Antibody substitutions against a phosphotransferase system IIB component

The target was the N-acetylglucosamine-specific PTS IIB component (Glc family) from Actinomycetes: MSQAADILAALGGAQNVVEIEPCITRLRTEVRDPSLVDERALRAAGAHGVLTSGDVVQVVLGPTADVVASDIDDLL

The starting binder was an antibody Fv: VH: EVQLVQSGAEVKKPGASVKVSCKASGYTFTSHAMHWVRQAPGQGLEWIGGIAVLFGTPIYRRKFQGRVTMTADTSTSTVYMELSSLRSEDTAVYYCARKRRGSLAYWGQGTLVTVSS VL: DVQVTQSPSSLSASVGDRVTITCRSSQSLRYSETTDRLSWYLHKPGKAPQLLIYEASKRASGVPDRFSGSGSGTDFTLTISSLQPEDFATYYCMQLLNLPATFGQGTKVEIK

Co-folded model of the target and the binder:
Amino acid sequence: MSQAADILAALGGAQNVVEIEPCITRLRTEVRDPSLVDERALRAAGAHGVLTSGDVVQVVLGPTADVVASDIDDLL
Amino acid sequence: EVQLVQSGAEVKKPGASVKVSCKASGYTFTSHAMHWVRQAPGQGLEWIGGIAVLFGTPIYRRKFQGRVTMTADTSTSTVYMELSSLRSEDTAVYYCARKRRGSLAYWGQGTLVTVSS
Amino acid sequence: DVQVTQSPSSLSASVGDRVTITCRSSQSLRYSETTDRLSWYLHKPGKAPQLLIYEASKRASGVPDRFSGSGSGTDFTLTISSLQPEDFATYYCMQLLNLPATFGQGTKVEIK
């Protein structure tokens, strides 16, 4: 399973994700239900950090964030 | 090399259904959504829908909702599009195309579906 | 739904001419600070469409450098710097940022 697929699953699956936007070193995601977000799985998929504020979950990936965002978009 | 090979031409009567296949090769089948586009004679390109292959979840253009079904078979790396209740205006060439970076870079060769009485 | 509108609907040109085709979107197609999700296709009867330009300005593999794309946000342009005999075709812009995906109505480029 690709890094992109693992991250999407860790965000609670495609149905839980409202928006994903690359922002330099992070994925800025908006989710429907933040309780479905699995931070341990995000770190296992390569996240260096996870910052949650309400429905917004920022996944710190480093310089590959743009590529990962594009790869997630290709799945959908 | 990415290839998308579609099933052959079909002739159908109004009210029938058609199922077009699109066999993918040269990439990880589940890594990219597959979309379907048609062109009727004298018309432009029209998006029908797409399927997120990894999840098996399709999204259809509203005008086709209720008449179209898109499925994916990962064991054969094949996507299917079935269009039911065919009308003469459904006569068109139907294409599968793979999504990448917000575009459709790879296309099948097209499948002519003719609906005539 | 996002509408994309092309101009012109058709044009006549000679080999060697510079050709420009415009595409206007009803909503911004910006995906990131540096990319817009607008693509351009060439289509000839009996052949599958061919991707020319993706992300508004990036040339697809194998596409000659006489094809270029420009623009951002809602306004985009495809330019053919010197039209060749094989370029007589119908051209489409398309957005696939927001589903349902939408094509422009097409621009037929005909030989004068």
């Amino acid at each position: 399973m690709s890094q992109a697929a693992d991250i999407l699953a860790a965000l609670g699956g495609a149905q839980n994700v409202v928006e994903i936007e690359p922002c330099i070193t992070r994925l800025r995601t908006e989710v429907r239900d933040p309780s479905l977000v699995d931070e341990r799985a995000l770190r296992a998929a390569g996240a260096h950090g996870v910052l949650t504020s309400g429905d917004v979950v920022q996944v710190v990936l480093g310089p590959t964030a743009d590529v990962v965002a594009s790869d997630i978009d290709d799945l959908l | 090399e990415v290839q998308l090979v579609q099933s052959g031409a079909e002739v159908k009567k109004p009210g029938a259904s058609v199922k077009v296949s699109c066999k993918a090769s040269g990439y990880t089948f589940t890594s990219h959504a597959m979309h379907w586009v048609r062109q009727a004679p004298g018309q432009g390109l029209e998006w029908i829908g797409g399927i997120a292959v990894l999840f098996g979840t399709p999204i259809y253009r509203r005008k086709f909702q209720g008449r179209v079904t898109m499925t994916a078979d990962t064991s054969t790396s094949t996507v299917y599009m079935e269009l039911s209740s065919l009308r003469s205006e459904d006569t068109a060439v139907y294409y599968c195309a793979r999504k990448r970076r917000g575009s459709l870079a790879y296309w099948g060769q097209g499948t002519l579906v003719t609906v005539s009485s | 739904d996002v509408q994309v509108t092309q101009s012109p609907s058709s044009l006549s040109a000679s080999v060697g001419d510079r050709v420009t085709i415009t595409c206007r979107s009803s909503q911004s197609l910006r995906y990131s600070e540096t990319t817009d999700r607008l693509s351009w296709y060439l289509h000839k009867p009996g052949k599958a469409p061919q991707l020319l330009i993706y992300e508004a300005s990036k040339r697809a593999s194998g596409v000659p450098d006489r094809f270029s794309g420009s623009g951002s946000g809602t306004d985009f342009t495809l330019t053919i710097s010197s039209l060749q005999p094989e370029d007589f075709a119908t051209y489409y812009c398309m957005q696939l940022l927001n589903l349902p995906a939408t094509f422009g109505q097409g621009t037929k480029v005909e030989i004068k």

The target site combined an N-terminal patch (M1, A5, L8, A9, G13, A14, Q15), the stretch from V17 to P22, and a C-terminal helix carrying A69, S70 and the acidic D73 and D74, followed by L75 and L76. Numbering is sequential along each chain. All structures and binding changes were computed, not measured in a laboratory. Each mutant was compared with the parent sequence, meaning the best design up to that point.

Light-chain S32M replaced a CDR-L1 serine that grazed target P22. The mutant's predicted classification was affinity-reducing. Methionine lay against target I20, E21 and P22, but light-chain Y31 lost its contact with P22, suggesting that the longer side chain displaced a more useful neighbor.

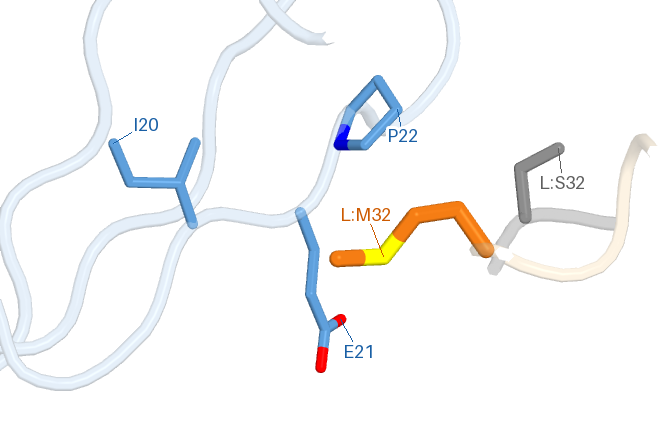
Light-chain S32M is shown with target I20, E21 and P22, with the old side chain gray, the new one orange and target residues blue. Here and below, any dashes link polar atoms that lie close in one sampled model; the text counts only contacts that most of the models share.

Heavy-chain R100N changed a CDR-H3 arginine in marginal contact with target D74. Once it was introduced, the modelled interaction persisted essentially unaltered. Asparagine was equally peripheral, so the positive charge apparently contributed little despite the nearby aspartate.

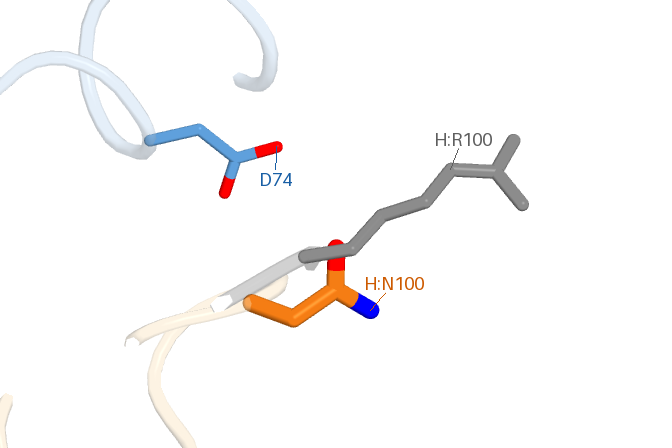
Heavy-chain R100N is shown with target D74.

Heavy-chain F55R+R101K was combined with light-chain R37N+L99I. Heavy-chain F55 had rested against target L8, A14 and L76, and the backbone of heavy-chain R101 had hydrogen-bonded to D74. Light-chain R37 had formed a salt bridge with target D73, and light-chain L99 had brushed L76. Predicted binding was judged far worse than the parent's. No reliable pose emerged, so contacts could not explain the result, although putting a charge against a nonpolar patch was a plausible cost.

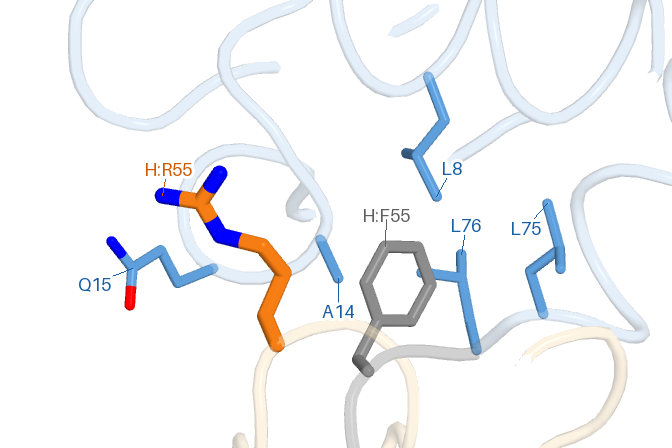
Heavy-chain F55R is shown with target L8, A14, Q15, L75 and L76.

Light-chain Y31H altered a CDR-L1 tyrosine that leaned on target P22 and hydrogen-bonded to the A69 backbone. The prediction classed this mutant as affinity-reducing. Histidine only skimmed target I20, E21 and P22, probably because its smaller, more polar ring could not fill the space between strand and helix.

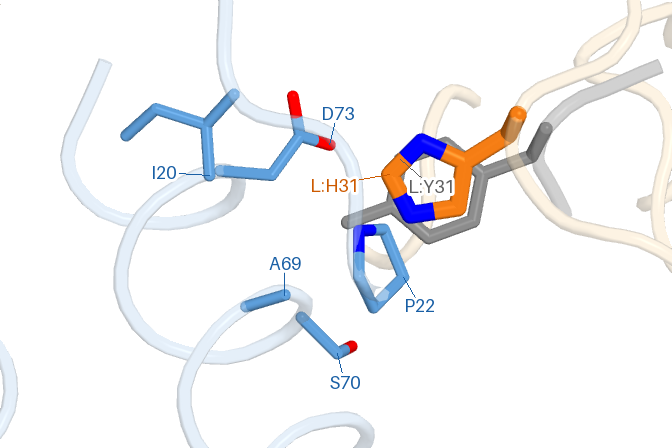
Light-chain Y31H is shown with target I20, P22, A69, S70 and D73.

Heavy-chain S31A+L54F+R101I came with light-chain R37K. In the heavy chain, S31 had grazed target D74 and L75, L54 had contacted target M1 and L75, and R101 had bonded to target D74. Light-chain R37 had paired with target D73. With these substitutions, the predicted interaction weakened. Alanine stayed peripheral, phenylalanine met target M1 and A5, and lysine lost the salt bridge. Isoleucine kept the D74 bond, which needed only its backbone, and the heavy-chain G102 backbone gained one to target D73. No single substitution could be blamed.

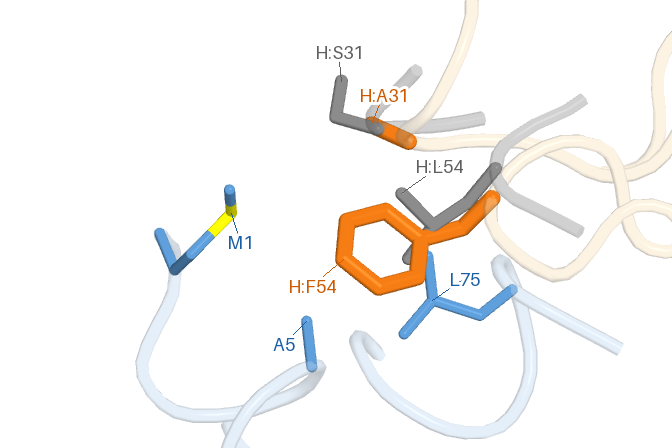
Heavy-chain S31A+L54F is shown with target M1, A5 and L75.

Heavy-chain A52Y+L54M+K99V was paired with light-chain R37H. Heavy-chain A52 had lightly touched target L75 and L76, and heavy-chain L54 had met M1 and L75. Heavy-chain K99 had held target D73 through packing, a salt bridge and a hydrogen bond to its backbone, alongside the salt bridge from light-chain R37. Against the parent sequence, computed binding was far worse. The pose was too uncertain to interpret, though losing both positive partners of target D73 may have contributed.

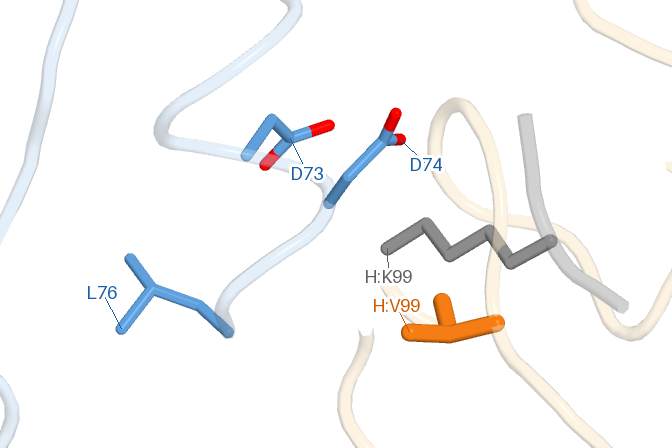
Heavy-chain K99V is shown with target D73, D74 and L76.

Light-chain L99R replaced the CDR-L3 leucine that scarcely reached target L76. Its predicted classification was affinity-enhancing, and it became the parent sequence. Arginine lay along target L76 and hydrogen-bonded to its backbone, while heavy-chain F55 and T57 gained contacts with target G13 and A14, respectively. Arginine's length and hydrogen-bond donors probably let it engage backbone oxygen that leucine could not use.

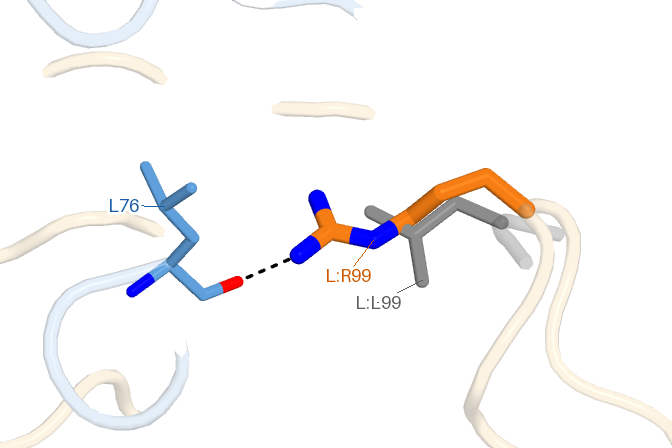
Light-chain L99R is shown with target L76, with the old binder superimposed on the new pose.

Light-chain D36N neutralized a CDR-L1 aspartate with no lasting target contact. Once it was made, predicted binding stayed about level. Asparagine also made no stable contact, and heavy-chain L54 lost its contact with target M1 at no evident cost.

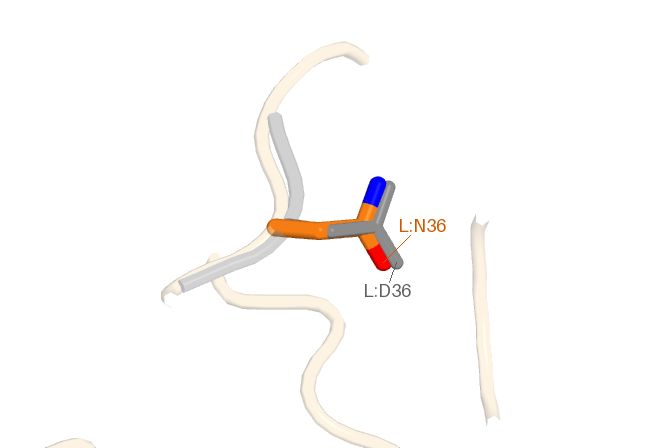
Light-chain D36N is shown with no target residue near enough to draw.

Heavy-chain T57Y enlarged a CDR-H2 threonine that sat against target A14 and Q15. Its modelled binding was judged better, and the substitution was carried forward. Tyrosine touched the same residues, so the contacts alone did not explain the gain. Its broad ring may have covered them more fully.

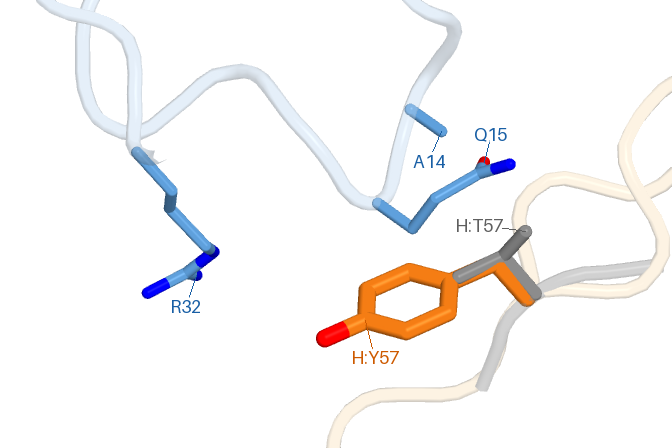
Heavy-chain T57Y is shown with target A14, Q15 and R32.

Heavy-chain L54I reshaped a CDR-H2 leucine that now contacted target M1 and A5. The mutant was predicted to be affinity-reducing. Isoleucine retained only M1, and light-chain Y31 lost its packing against target S70. Because the two side chains are isomers, shape was the likely cause, with branching nearer the backbone fitting less well.

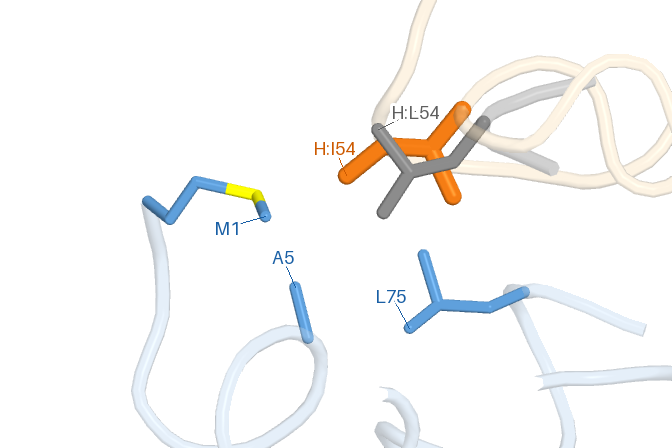
Heavy-chain L54I is shown with target M1, A5 and L75.

Heavy-chain R100K exchanged the arginine at the fringe of target D74 for another cation. With lysine in place, the computed interaction was essentially unchanged. Contact remained faint, again suggesting a tolerant position.

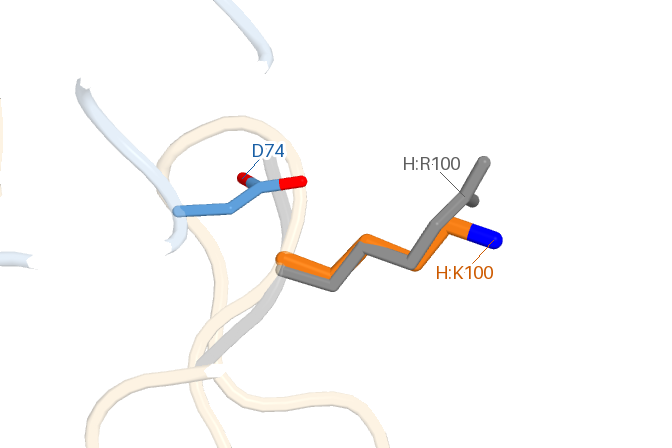
Heavy-chain R100K is shown with target D74.

Light-chain R99L restored leucine where arginine had packed against target L76 and bonded to its backbone. Compared with the parent sequence, predicted binding was worse. Leucine made no persistent contact, supporting the inference that this position needed reach and a polar tip. Arginine was retained.

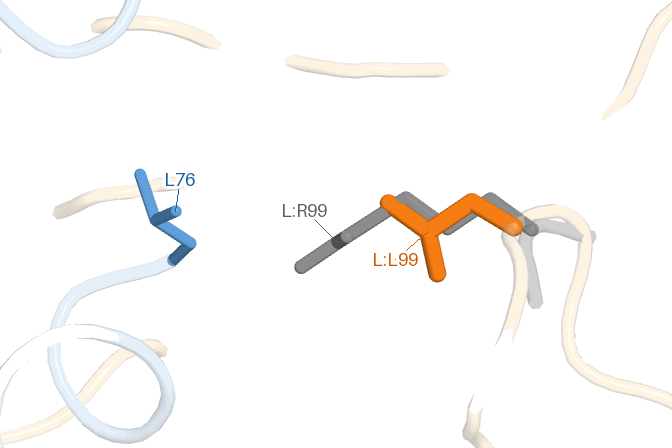
Light-chain R99L is shown with target L76.

Heavy-chain H32Y+R100L was combined with light-chain Y31F+P100R. Heavy-chain H32 had rested on target D74, which heavy-chain R100 only grazed. Light-chain Y31 had contacted target P22, A69 and S70, bonding to the backbones of the latter two, while light-chain P100 had no stable contact. The predicted classification was affinity-enhancing, and all four substitutions entered the parent sequence.

Light-chain F31 gave up the hydrogen bonds but kept the packing and added target D73, so the ring seemed more important than the hydroxyl. Contacts at the other three positions were unchanged. Elsewhere, light-chain N98 gained a hydrogen bond to the target V18 backbone, light-chain R99 switched its bonding from the backbone of target L76 to those of A14 and V17, and heavy-chain A52 lost its packing on target L76. A better-seated CDR-L3 may have explained the gain, but no individual substitution could be credited.

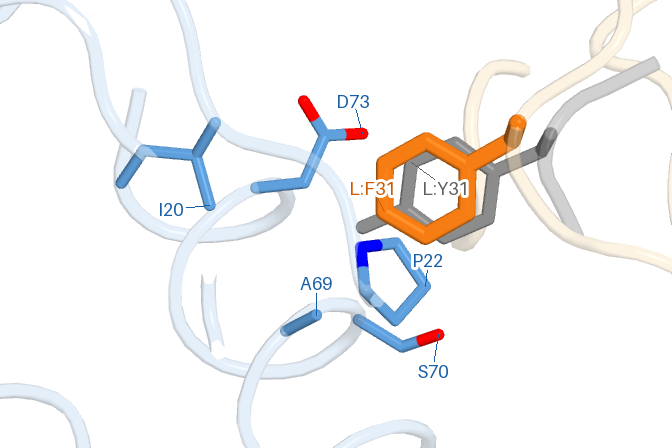
Light-chain Y31F is shown with target I20, P22, A69, S70 and D73.

Heavy-chain F55W enlarged the CDR-H2 ring covering target L8, A9, G13 and A14. Once it was introduced, the modelled interaction held about steady. Tryptophan covered the same residues, suggesting that phenylalanine already supplied enough nonpolar surface.

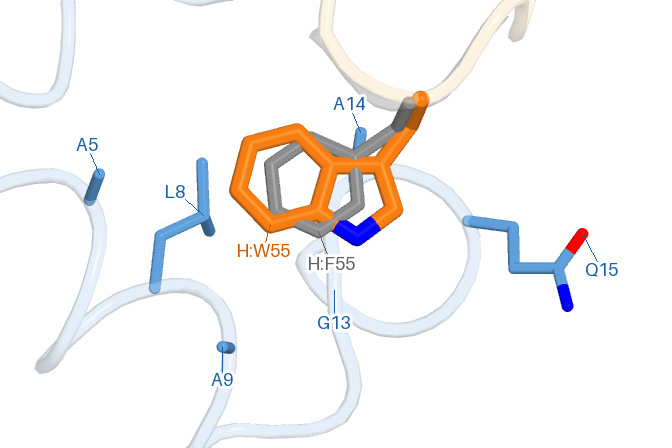
Heavy-chain F55W is shown with target A5, L8, A9, G13, A14 and Q15.

Light-chain R37L removed the CDR-L1 arginine that hydrogen-bonded to target S70 and formed a salt bridge with D73. Its predicted binding was judged roughly equivalent to the parent's. Leucine hardly reached target D73, and light-chain N98 lost its bond to target V18. The lost contacts did not explain this tolerance, although exposed polar bonds often yield little net benefit because water competes for both partners.

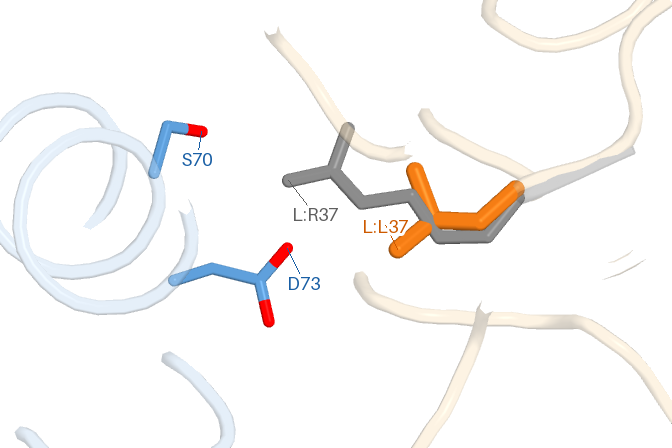
Light-chain R37L is shown with target S70 and D73.

Heavy-chain F55N+Y57S came with light-chain F31I+R37S. The two heavy-chain rings had covered target L8, A9 and G13 to Q15, while the light-chain pair had engaged target P22, A69, S70 and D73. The prediction classed the mutant as affinity-reducing. Asparagine hydrogen-bonded to target Q15, but the other three new residues made little or no contact. Heavy-chain L54 lost target M1, and light-chain N98 and R99 lost their bonds to target V18 and V17, with the arginine regaining the target L76 backbone. Removing three aromatic rings probably cost more packing than the new bonds repaid.

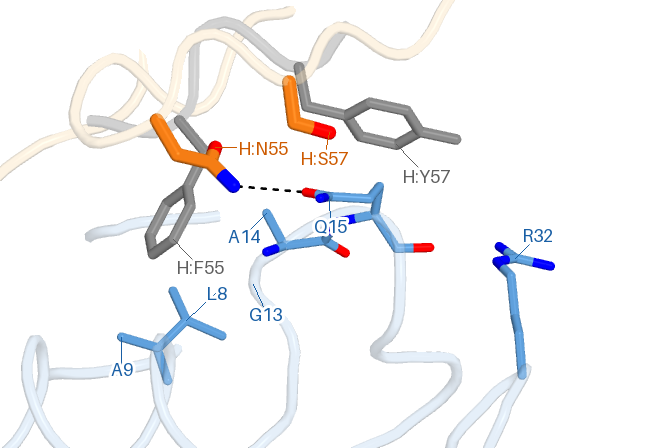
Heavy-chain F55N+Y57S is shown with target L8, A9, G13, A14, Q15 and R32.

Heavy-chain S31K replaced a CDR-H1 serine that brushed target D74 and L75. After this change, the predicted interaction remained much the same. Lysine likewise only brushed them, and without a salt bridge its charge apparently added little.

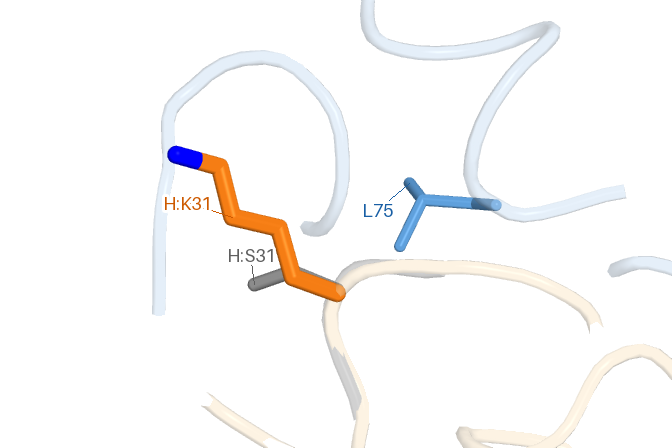
Heavy-chain S31K is shown with target L75.

Light-chain E33P changed a CDR-L1 glutamate that had no consistent target contact. Computed binding was judged comparable to the parent's. Proline made no lasting contact either, and the loop seemed to accommodate its restricted backbone.

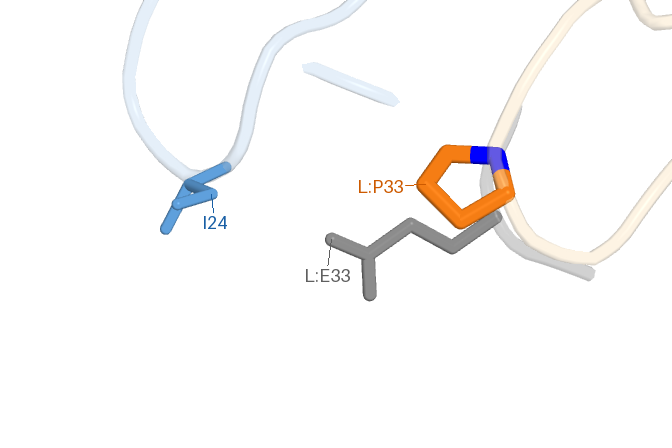
Light-chain E33P is shown with target I24.

The best design overall carried heavy-chain H32Y+T57Y+R100L and light-chain Y31F+L99R+P100R. Its interface was modelled with confidence, and its predicted binding was far better than that of the starting binder.

Its sequence was: VH: EVQLVQSGAEVKKPGASVKVSCKASGYTFTSYAMHWVRQAPGQGLEWIGGIAVLFGYPIYRRKFQGRVTMTADTSTSTVYMELSSLRSEDTAVYYCARKLRGSLAYWGQGTLVTVSS VL: DVQVTQSPSSLSASVGDRVTITCRSSQSLRFSETTDRLSWYLHKPGKAPQLLIYEASKRASGVPDRFSGSGSGTDFTLTISSLQPEDFATYYCMQLLNRRATFGQGTKVEIK

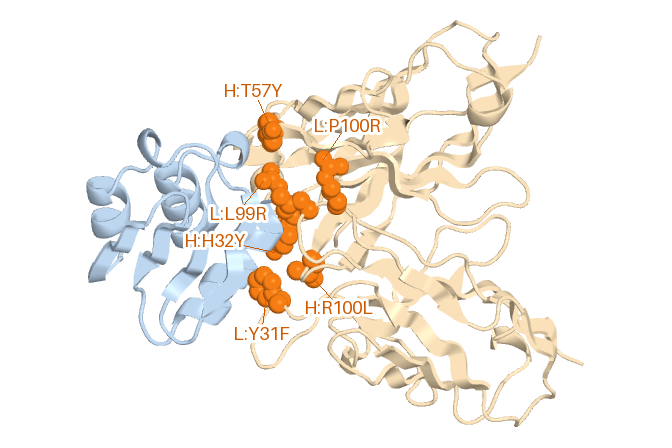
The whole final complex is shown with the target pale blue, the binder pale orange and the side chains that differ from the start as orange spheres.

On the target's N-terminal patch, the predictions favored broad, largely nonpolar heavy-chain side chains: leucine over isoleucine at 54, phenylalanine or tryptophan at 55, and tyrosine at 57. In the light chain, they favored a six-membered aromatic ring at 31 against target P22, A69 and S70, a small neighbor at 32, and arginine at 99 to donate hydrogen bonds to the target backbone. Target D73 and D74 were held by heavy-chain K99 and Y32 and the backbones of heavy-chain A33 and R101. A cation at heavy-chain 99 and a ring at heavy-chain 32 therefore seemed worth keeping, although neither position was changed alone.

Heavy-chain 31 and 100 and light-chain 33, 36 and 37 tolerated the single substitutions tried, so positive charge merely near the acidic helix brought no clear predicted benefit. The predictions argued against crowding or shrinking the ring at light-chain 31, returning light-chain 99 to leucine, or replacing several aromatic or charged contacts at once.